# Mutational study of a minibinder against a PTS EIIB type-3 protein

The target was a PTS EIIB type-3 domain-containing protein from Bacillales, possibly a single domain of it. The starting design was a helical minibinder of 83 residues.

Target sequence: MKNVIVVCEAGITTSLLVTKLEELAQQENEEYKIQSKNTEEGLDFIKEESVDAVLLVPQIHQKYAEYNEAANGKVLKISVIDYNNMNVFSIFEQLNEAL

Starting design: SPDEEAEEIVDEVIEEIKDLGSMDVMMAAFGYLLKKYPSVKKYIRKKFRALANASARRQARKRLREEAKNNPGYLLKVLAANQ

Modelled complex:
Amino acid sequence: MKNVIVVCEAGITTSLLVTKLEELAQQENEEYKIQSKNTEEGLDFIKEESVDAVLLVPQIHQKYAEYNEAANGKVLKISVIDYNNMNVFSIFEQLNEAL
Amino acid sequence: SPDEEAEEIVDEVIEEIKDLGSMDVMMAAFGYLLKKYPSVKKYIRKKFRALANASARRQARKRLREEAKNNPGYLLKVLAANQ
């Protein structure tokens, strides 16, 4: 079981992204738990729980250094193109290669 | 060989869906092919990543053209900002 969070401020788009990423993981027979967290709860969650990766949506990229330090370098930035077009194949492959 | 035949089928499916621009169709085809041809899973992953990346780039270019059409100064502003 790989524990992953997606950090966002809020939005239906991120919820849909998480749903599609979990669907893709299931299709590949990979055991992933993927959750969204806002910036207020994301850092606290990383400090209190063991996470395997943190995905930052484009709106959160300016906080990369903060999240990278908290997650011991286990942070991936979701590109604007991938986020805007729901390119879960690219996002999942980057995630799977990092783990 | 069976793997080469499976890869040809994957390529044919991709040719049929590549112009639809639907991530949901791509995910459905991906799931079907992984279930049907698990022995070529790495090939399927590679081909669908390439397909999805090409589709995302095409949609990004389409969006830029629509922005330029709906805002006559937009393209000029984008070109100026990239200098």
């Amino acid at each position: 079981m790989k524990n992953v969070i997606v950090v966002c401020e809020a939005g239906i788009t991120t919820s849909l992204l998480v749903t599609k990423l979990e669907e893709l993981a299931q299709q590949e027979n990979e055991e992933y738990k993927i959750q969204s967290k806002n910036t207020e709860e994301g850092l606290d969650f990383i400090k209190e729980e063991s996470v395997d990766a943190v995905l930052l949506v484009p709106q959160i990229h300016q906080k990369y250094a903060e999240y990278n330090e908290a997650a011991n370098g286990k942070v991936l930035k979701i590109s604007v193109i991938d986020y805007n077009n729901m390119n879960v194949f690219s996002i999942f492959e980057q995630l799977n290669e990092a783990l | 060989s069976p793997d080469e035949e499976a890869e040809e089928i994957v390529d044919e499916v991709i040719e049929e869906i590549k112009d639809l621009g639907s991530m949901d169709v791509m995910m459905a085809a991906f799931g079907y092919l992984l279930k049907k041809y698990p022995s070529v899973k790495k090939y399927i992953r590679k081909k669908f990543r390439a397909l999805a990346n090409a589709s995302a780039r095409r949609q990004a270019r389409k969006r830029l053209r629509e922005e330029a059409k709906n805002n006559p100064g937009y393209l000029l502003k984008v070109l100026a900002a990239n200098q």

The binder engaged the target through its second and third helices. On helix 2, M27, F30 and L34 lay along the target stretch from K20 to E28, while binder D24 formed a salt bridge with target K20. Binder M23, M26, M27, F30, F48 and A52 gathered around the ring of target F89. On helix 3, K41, R45 and R49 faced the target's acidic E28, E93 and E97. Further along, binder N53 hydrogen-bonded to target N87, and binder A56 rested against target N85.

Every structure and binding outcome here came from prediction, with nothing measured. Each variant was built on and compared with the reference, meaning the best design up to that point.

## 1. A52S

A52S was predicted to be tolerated, and the reference stayed unchanged. Serine preserved alanine's contact with target F89 and added a hydrogen bond to target N87. Binder A56 and R63 also gained hydrogen bonds, to target N85 and N84 respectively. These brought no net benefit, perhaps because polar groups must give up water to pair with each other.

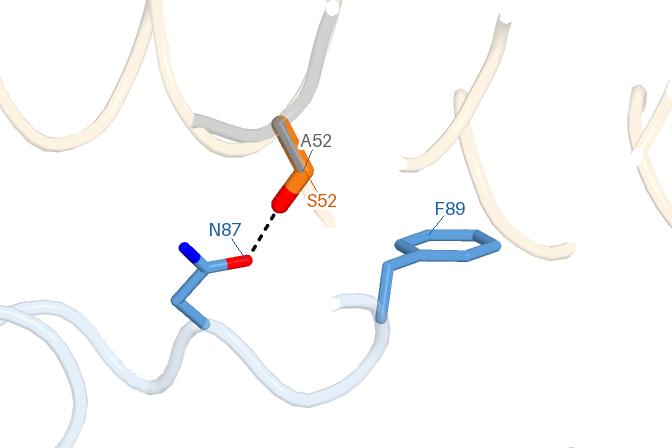
A52S is shown with the old side chain in gray, the new one in orange, and target N87 and F89 in blue. Dashes in these pictures mark polar contacts in a single prediction; the text follows the consensus of the predictions, so the two can differ.

## 2. A52T

With A52T, the design came out behind in the prediction. The variant could not be placed reliably on the target, leaving its contacts unknown. Since alanine and serine both fitted beside target F89, threonine's additional methyl branch may have been too much for a tight space.

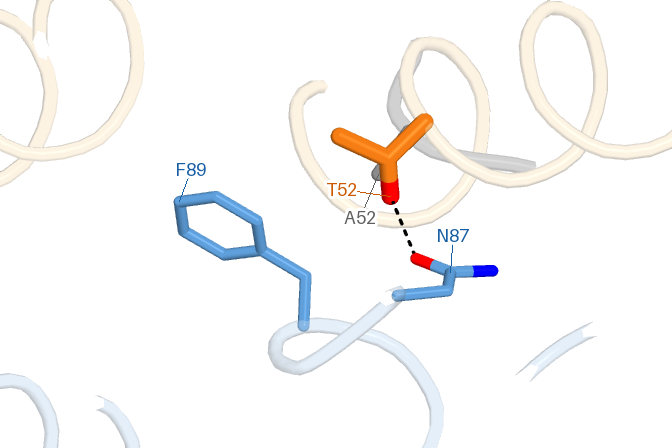
The A52T site is seen with target N87 and F89.

## 3. R45D

Predicted affinity decreased sharply with R45D. The arginine on helix 3 had lain against target E28 and formed salt bridges with it and target E93. No dependable pose emerged for the variant, but replacing a positive charge with a negative one near these glutamates probably turned attraction into repulsion.

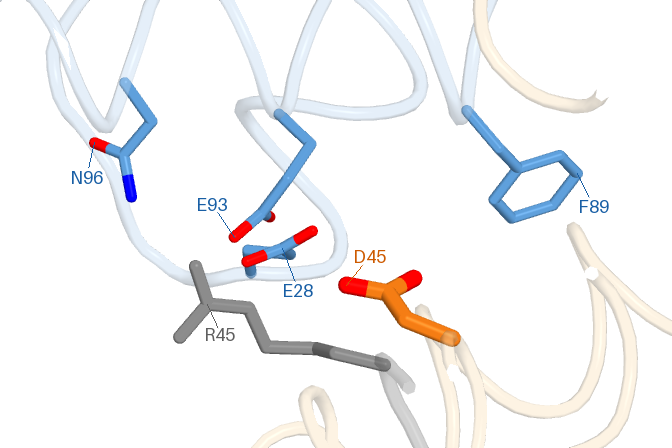
The R45D variant is laid onto the earlier design's pose, with target E28, F89, E93 and N96.

## 4. F30H

The modelled interface improved greatly with F30H, which became the reference. On helix 2, phenylalanine had contacted target L24, Q27, E28 and F89. Histidine still packed against L24, E28 and F89, and it made hydrogen bonds to Q27 and E28. Its ring nitrogens likely suited this boundary between nonpolar and polar surface, where phenylalanine could offer packing alone.

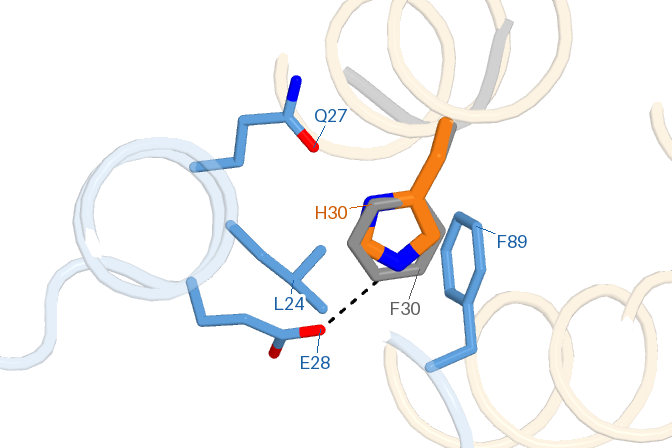
F30H appears among target L24, Q27, E28 and F89.

## 5. L34D

L34D came out far behind the new reference in the prediction. Leucine, on helix 2, had covered target Q27 and E28. Aspartate gave up that packing and brought a negative charge close to E28, which also lost its packing with binder R45. Repulsion and reduced coverage probably both contributed.

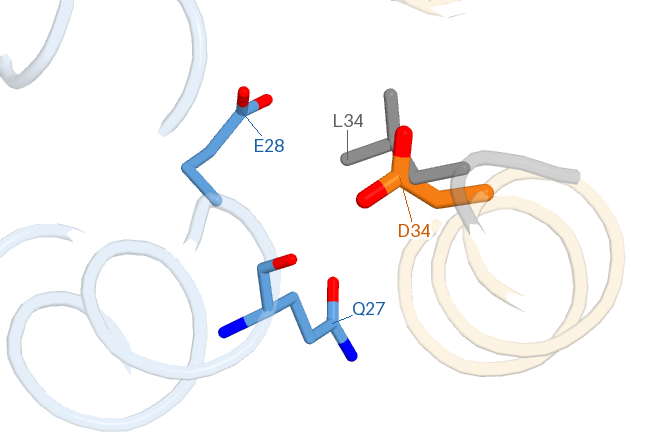
L34D is drawn beside target Q27 and E28.

## 6. A81L

A81L left predicted affinity about level and was not retained. Neither alanine nor leucine at this helix 4 position made lasting contact with the target, so the added hydrophobic surface apparently had nothing to offer the interface.

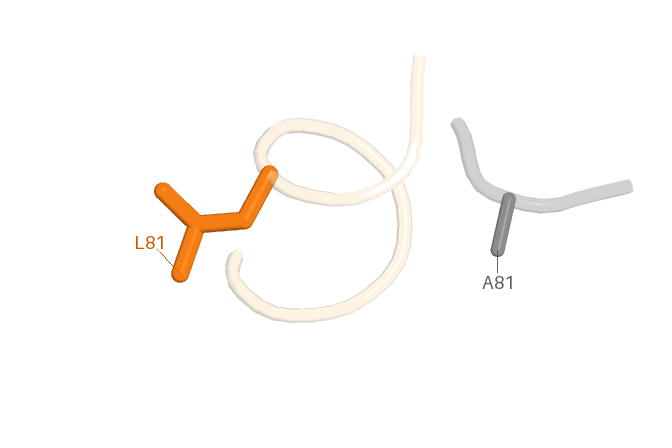
A81L is shown with the old binder laid onto the new pose and no target residue near enough to draw.

## 7. F48Y

F48Y was predicted to be severely damaging. Either ring on helix 3 contacted target F89, but with tyrosine, binder M27 lost contact with target K20 and V88, and binder R45 no longer packed against target E28. The added hydroxyl may have been hard to accommodate in this nonpolar cluster, shifting the helices on the target.

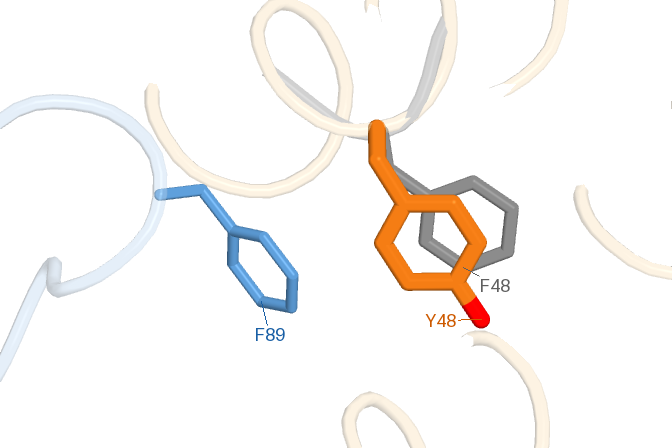
The F48Y mutation is pictured with target F89.

## 8. L34P

The modelled interface deteriorated badly with L34P. Proline did not sustain leucine's contacts with target Q27 and E28, and binder M26 came away from target F89. Binder R49 gained contact with F89 but lost its salt bridge to target E97. As with aspartate, the missing leucine packing probably mattered, and proline, which lacks a backbone amide hydrogen, may also have distorted helix 2.

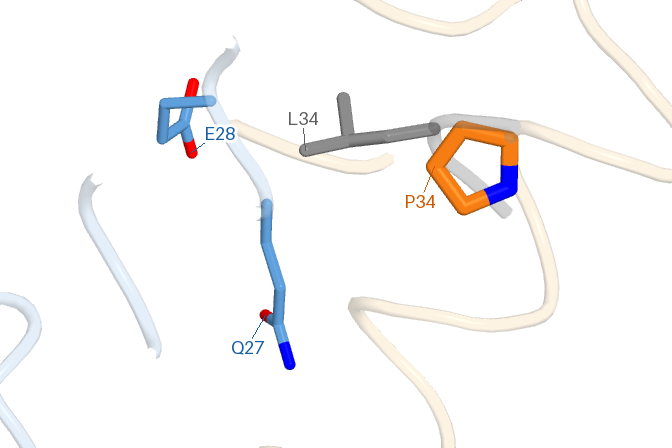
Target Q27 and E28 accompany this view of L34P.

## 9. V78L

The prediction placed V78L roughly even with the reference, so valine stayed. This helix 4 position had no persistent partner on the target before or after, consistent with a conservative exchange outside the interface.

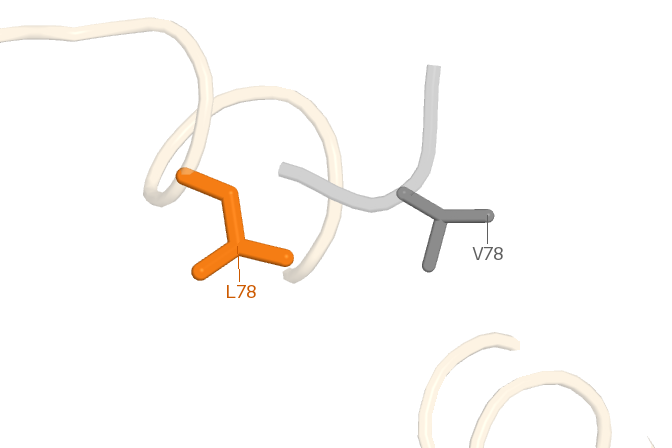
V78L is viewed with the old binder superposed on the new pose, without any target residue in drawing range.

## 10. M27G

M27G caused a large decrease in predicted affinity. From helix 2, methionine had reached target K20, E23, L24, V88 and F89, with a backbone hydrogen bond to target Q27. The variant's placement was too uncertain to read. Glycine removed a side chain that spanned both segments of the target site, and its flexibility may also have weakened the helix.

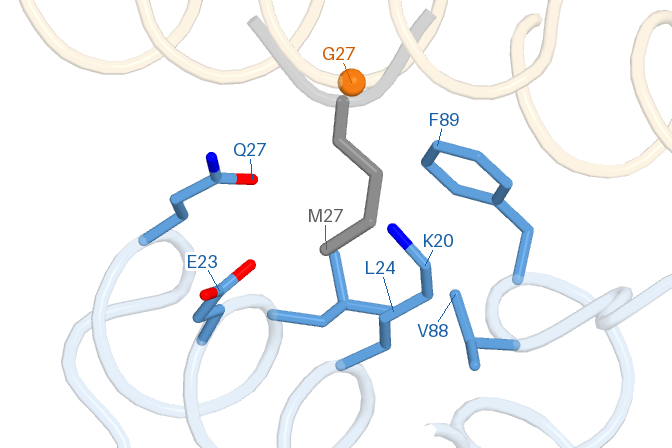
M27G is displayed amid target K20, E23, L24, Q27, V88 and F89.

## 11. Q59R

The Q59R variant fell far behind in the prediction. Glutamine and arginine alike only grazed target N85 from helix 3. Elsewhere, binder R49 lost its salt bridge to target E93, but the contacts did not clearly explain so large a decline.

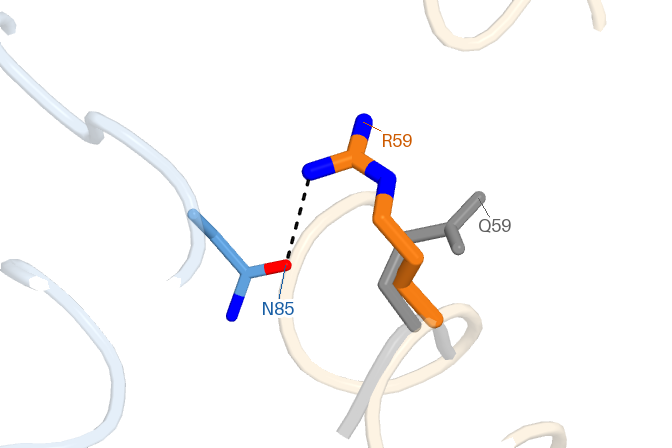
Q59R is shown alongside target N85.

## 12. A56Q

Predicted affinity decreased with A56Q. Alanine on helix 3 had touched only target N85, whereas glutamine packed against target I81, N85 and N87 and hydrogen-bonded to target D82 and N87. Meanwhile, the salt bridge from binder R49 to target E97 disappeared. The richer local contacts did not account for the result; fitting and dehydrating the longer side chain may have cost more than they returned.

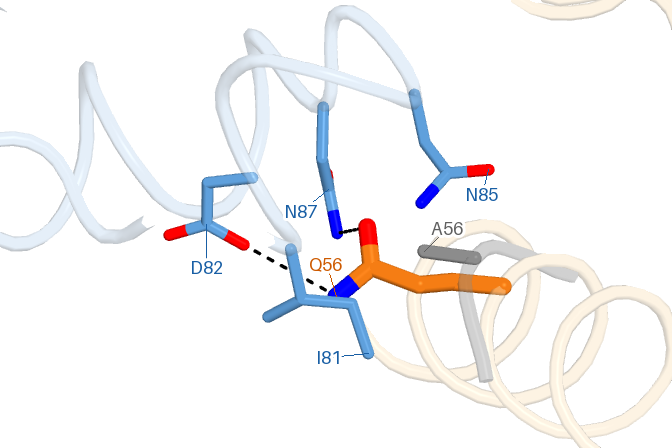
A56Q appears with target I81, D82, N85 and N87.

## 13. A60E

A60E was predicted to be advantageous and joined F30H in the reference. Alanine had only brushed target I81 and N85. Glutamate extended from helix 3 to lie against I81 and hydrogen-bond to target N84 and N85. Its length probably closed a gap at the edge of the site, where the asparagines could donate hydrogen bonds to its carboxylate.

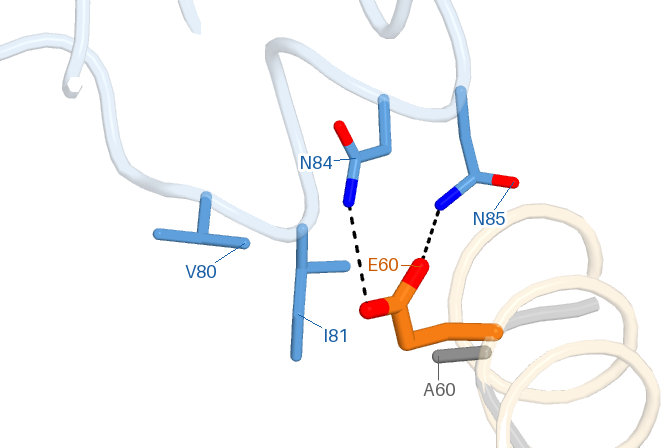
The view of A60E includes target V80, I81, N84 and N85.

## 14. R49V

R49V came out ahead in the prediction and was carried forward with F30H/A60E. Arginine on helix 3 had lain against target E93 and formed a salt bridge with target E97. Valine surrendered the bridge, kept the E93 contact and added packing on target F89. Binder K41 also replaced binder R45 in packing against target E28. Compact nonpolar cover for F89 appeared to be worth more than the charge pair.

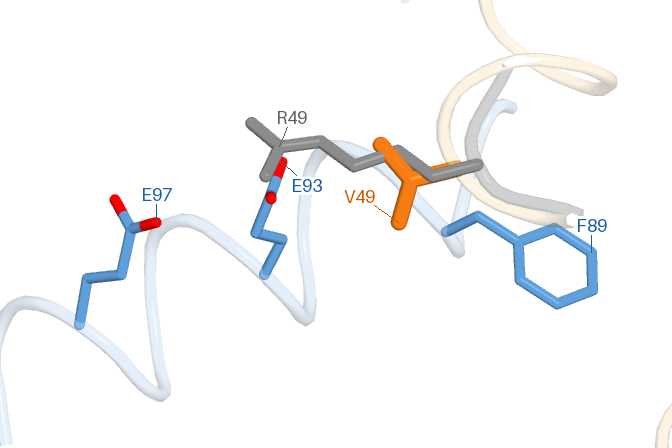
R49V is drawn with target F89, E93 and E97.

## 15. R63E

R63E made little difference to the modelled interface and was not adopted. Arginine on helix 3 had only marginal contact with target N84 and N85, and glutamate had none that persisted. The position was probably too peripheral for a charge reversal to matter.

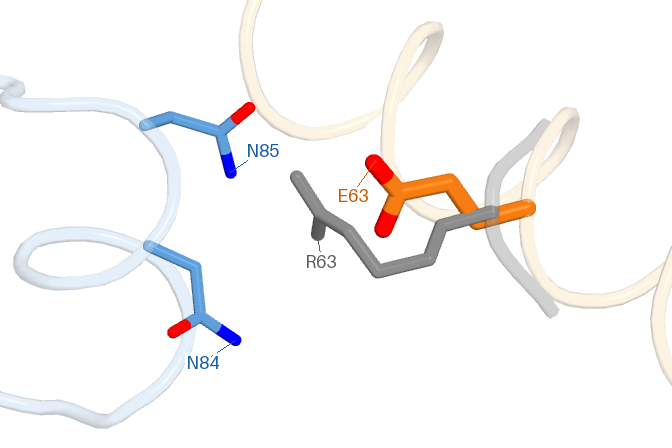
R63E is pictured together with target N84 and N85.

## 16. M26L

M26L was tolerated in the prediction, without displacing the reference. Leucine met target F89 from helix 2 just as methionine had, suggesting that either medium-sized hydrophobic side chain could serve here.

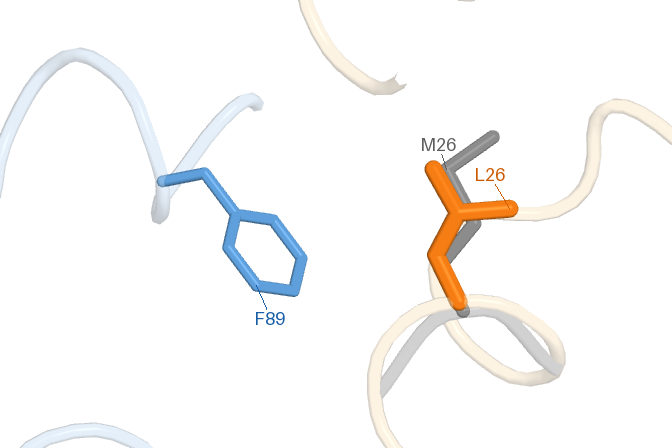
This close-up shows M26L and target F89.

## 17. V49A

With V49A, the modelled interface deteriorated steeply. Alanine retained the contact with target E93 but fell short of target F89. Binder M23 lost target N87, and binder M27 lost target K20 and V88. New contacts from binder G31, K41 and R45 to target Q27, E30 and N96, respectively, did not compensate. Together with R49V, this suggested that valine's advantage lay in covering F89, beyond simply removing arginine.

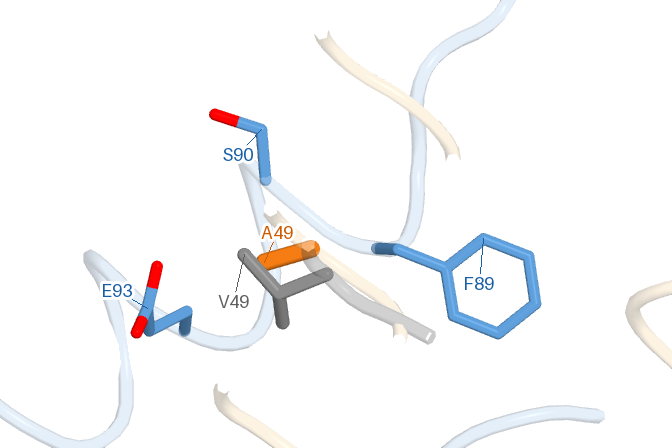
V49A is seen with target F89, S90 and E93.

## The final design

The best design was F30H/R49V/A60E. It came out far ahead of the starting design in the prediction, and its interface was modelled with confidence.

Final sequence: SPDEEAEEIVDEVIEEIKDLGSMDVMMAAHGYLLKKYPSVKKYIRKKFVALANASARRQERKRLREEAKNNPGYLLKVLAANQ

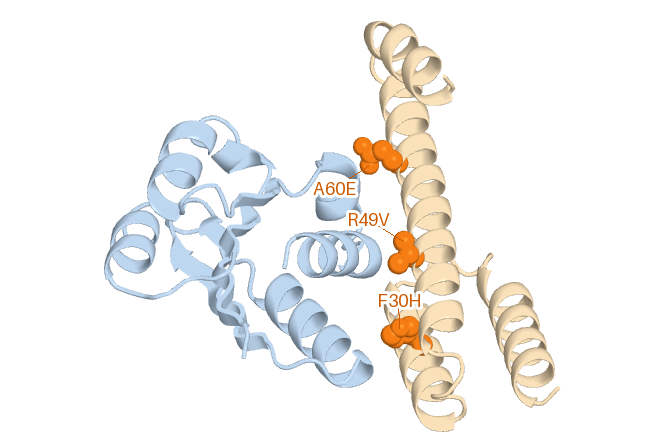
The whole final complex is shown with the target in pale blue, the binder in pale orange, and the F30H/R49V/A60E side chains as orange spheres.

## What this target wants from a binder

The predictions favored a closely fitted, mostly nonpolar cluster around target F89. On the binder, this meant a long hydrophobic M27 that also reached the target's K20 to L24 stretch, phenylalanine at 48, valine at 49, and a small alanine or serine at 52. Position 26 accepted methionine or leucine.

Around that cluster, they favored side chains matched to the polar rim. Binder H30 combined ring packing with hydrogen bonds to target Q27 and E28, which binder L34 also covered. A positive charge suited binder position 45, whose arginine paired with target E28 and E30 in the final design. At the other end, binder E60 retained its contact with target I81 and its hydrogen bond to target N85.

The predictions disfavored aspartate at binder positions 34 and 45 near the target's glutamates, proline at 34, and trimming the side chains at 27 or 49 to glycine or alanine, respectively. They also penalized the added bulk of F48Y, A52T and A56Q and, for unclear reasons, Q59R. Extra hydrogen bonds alone did not ensure higher predicted affinity: every retained mutation also preserved or extended packing against the target's hydrophobic residues.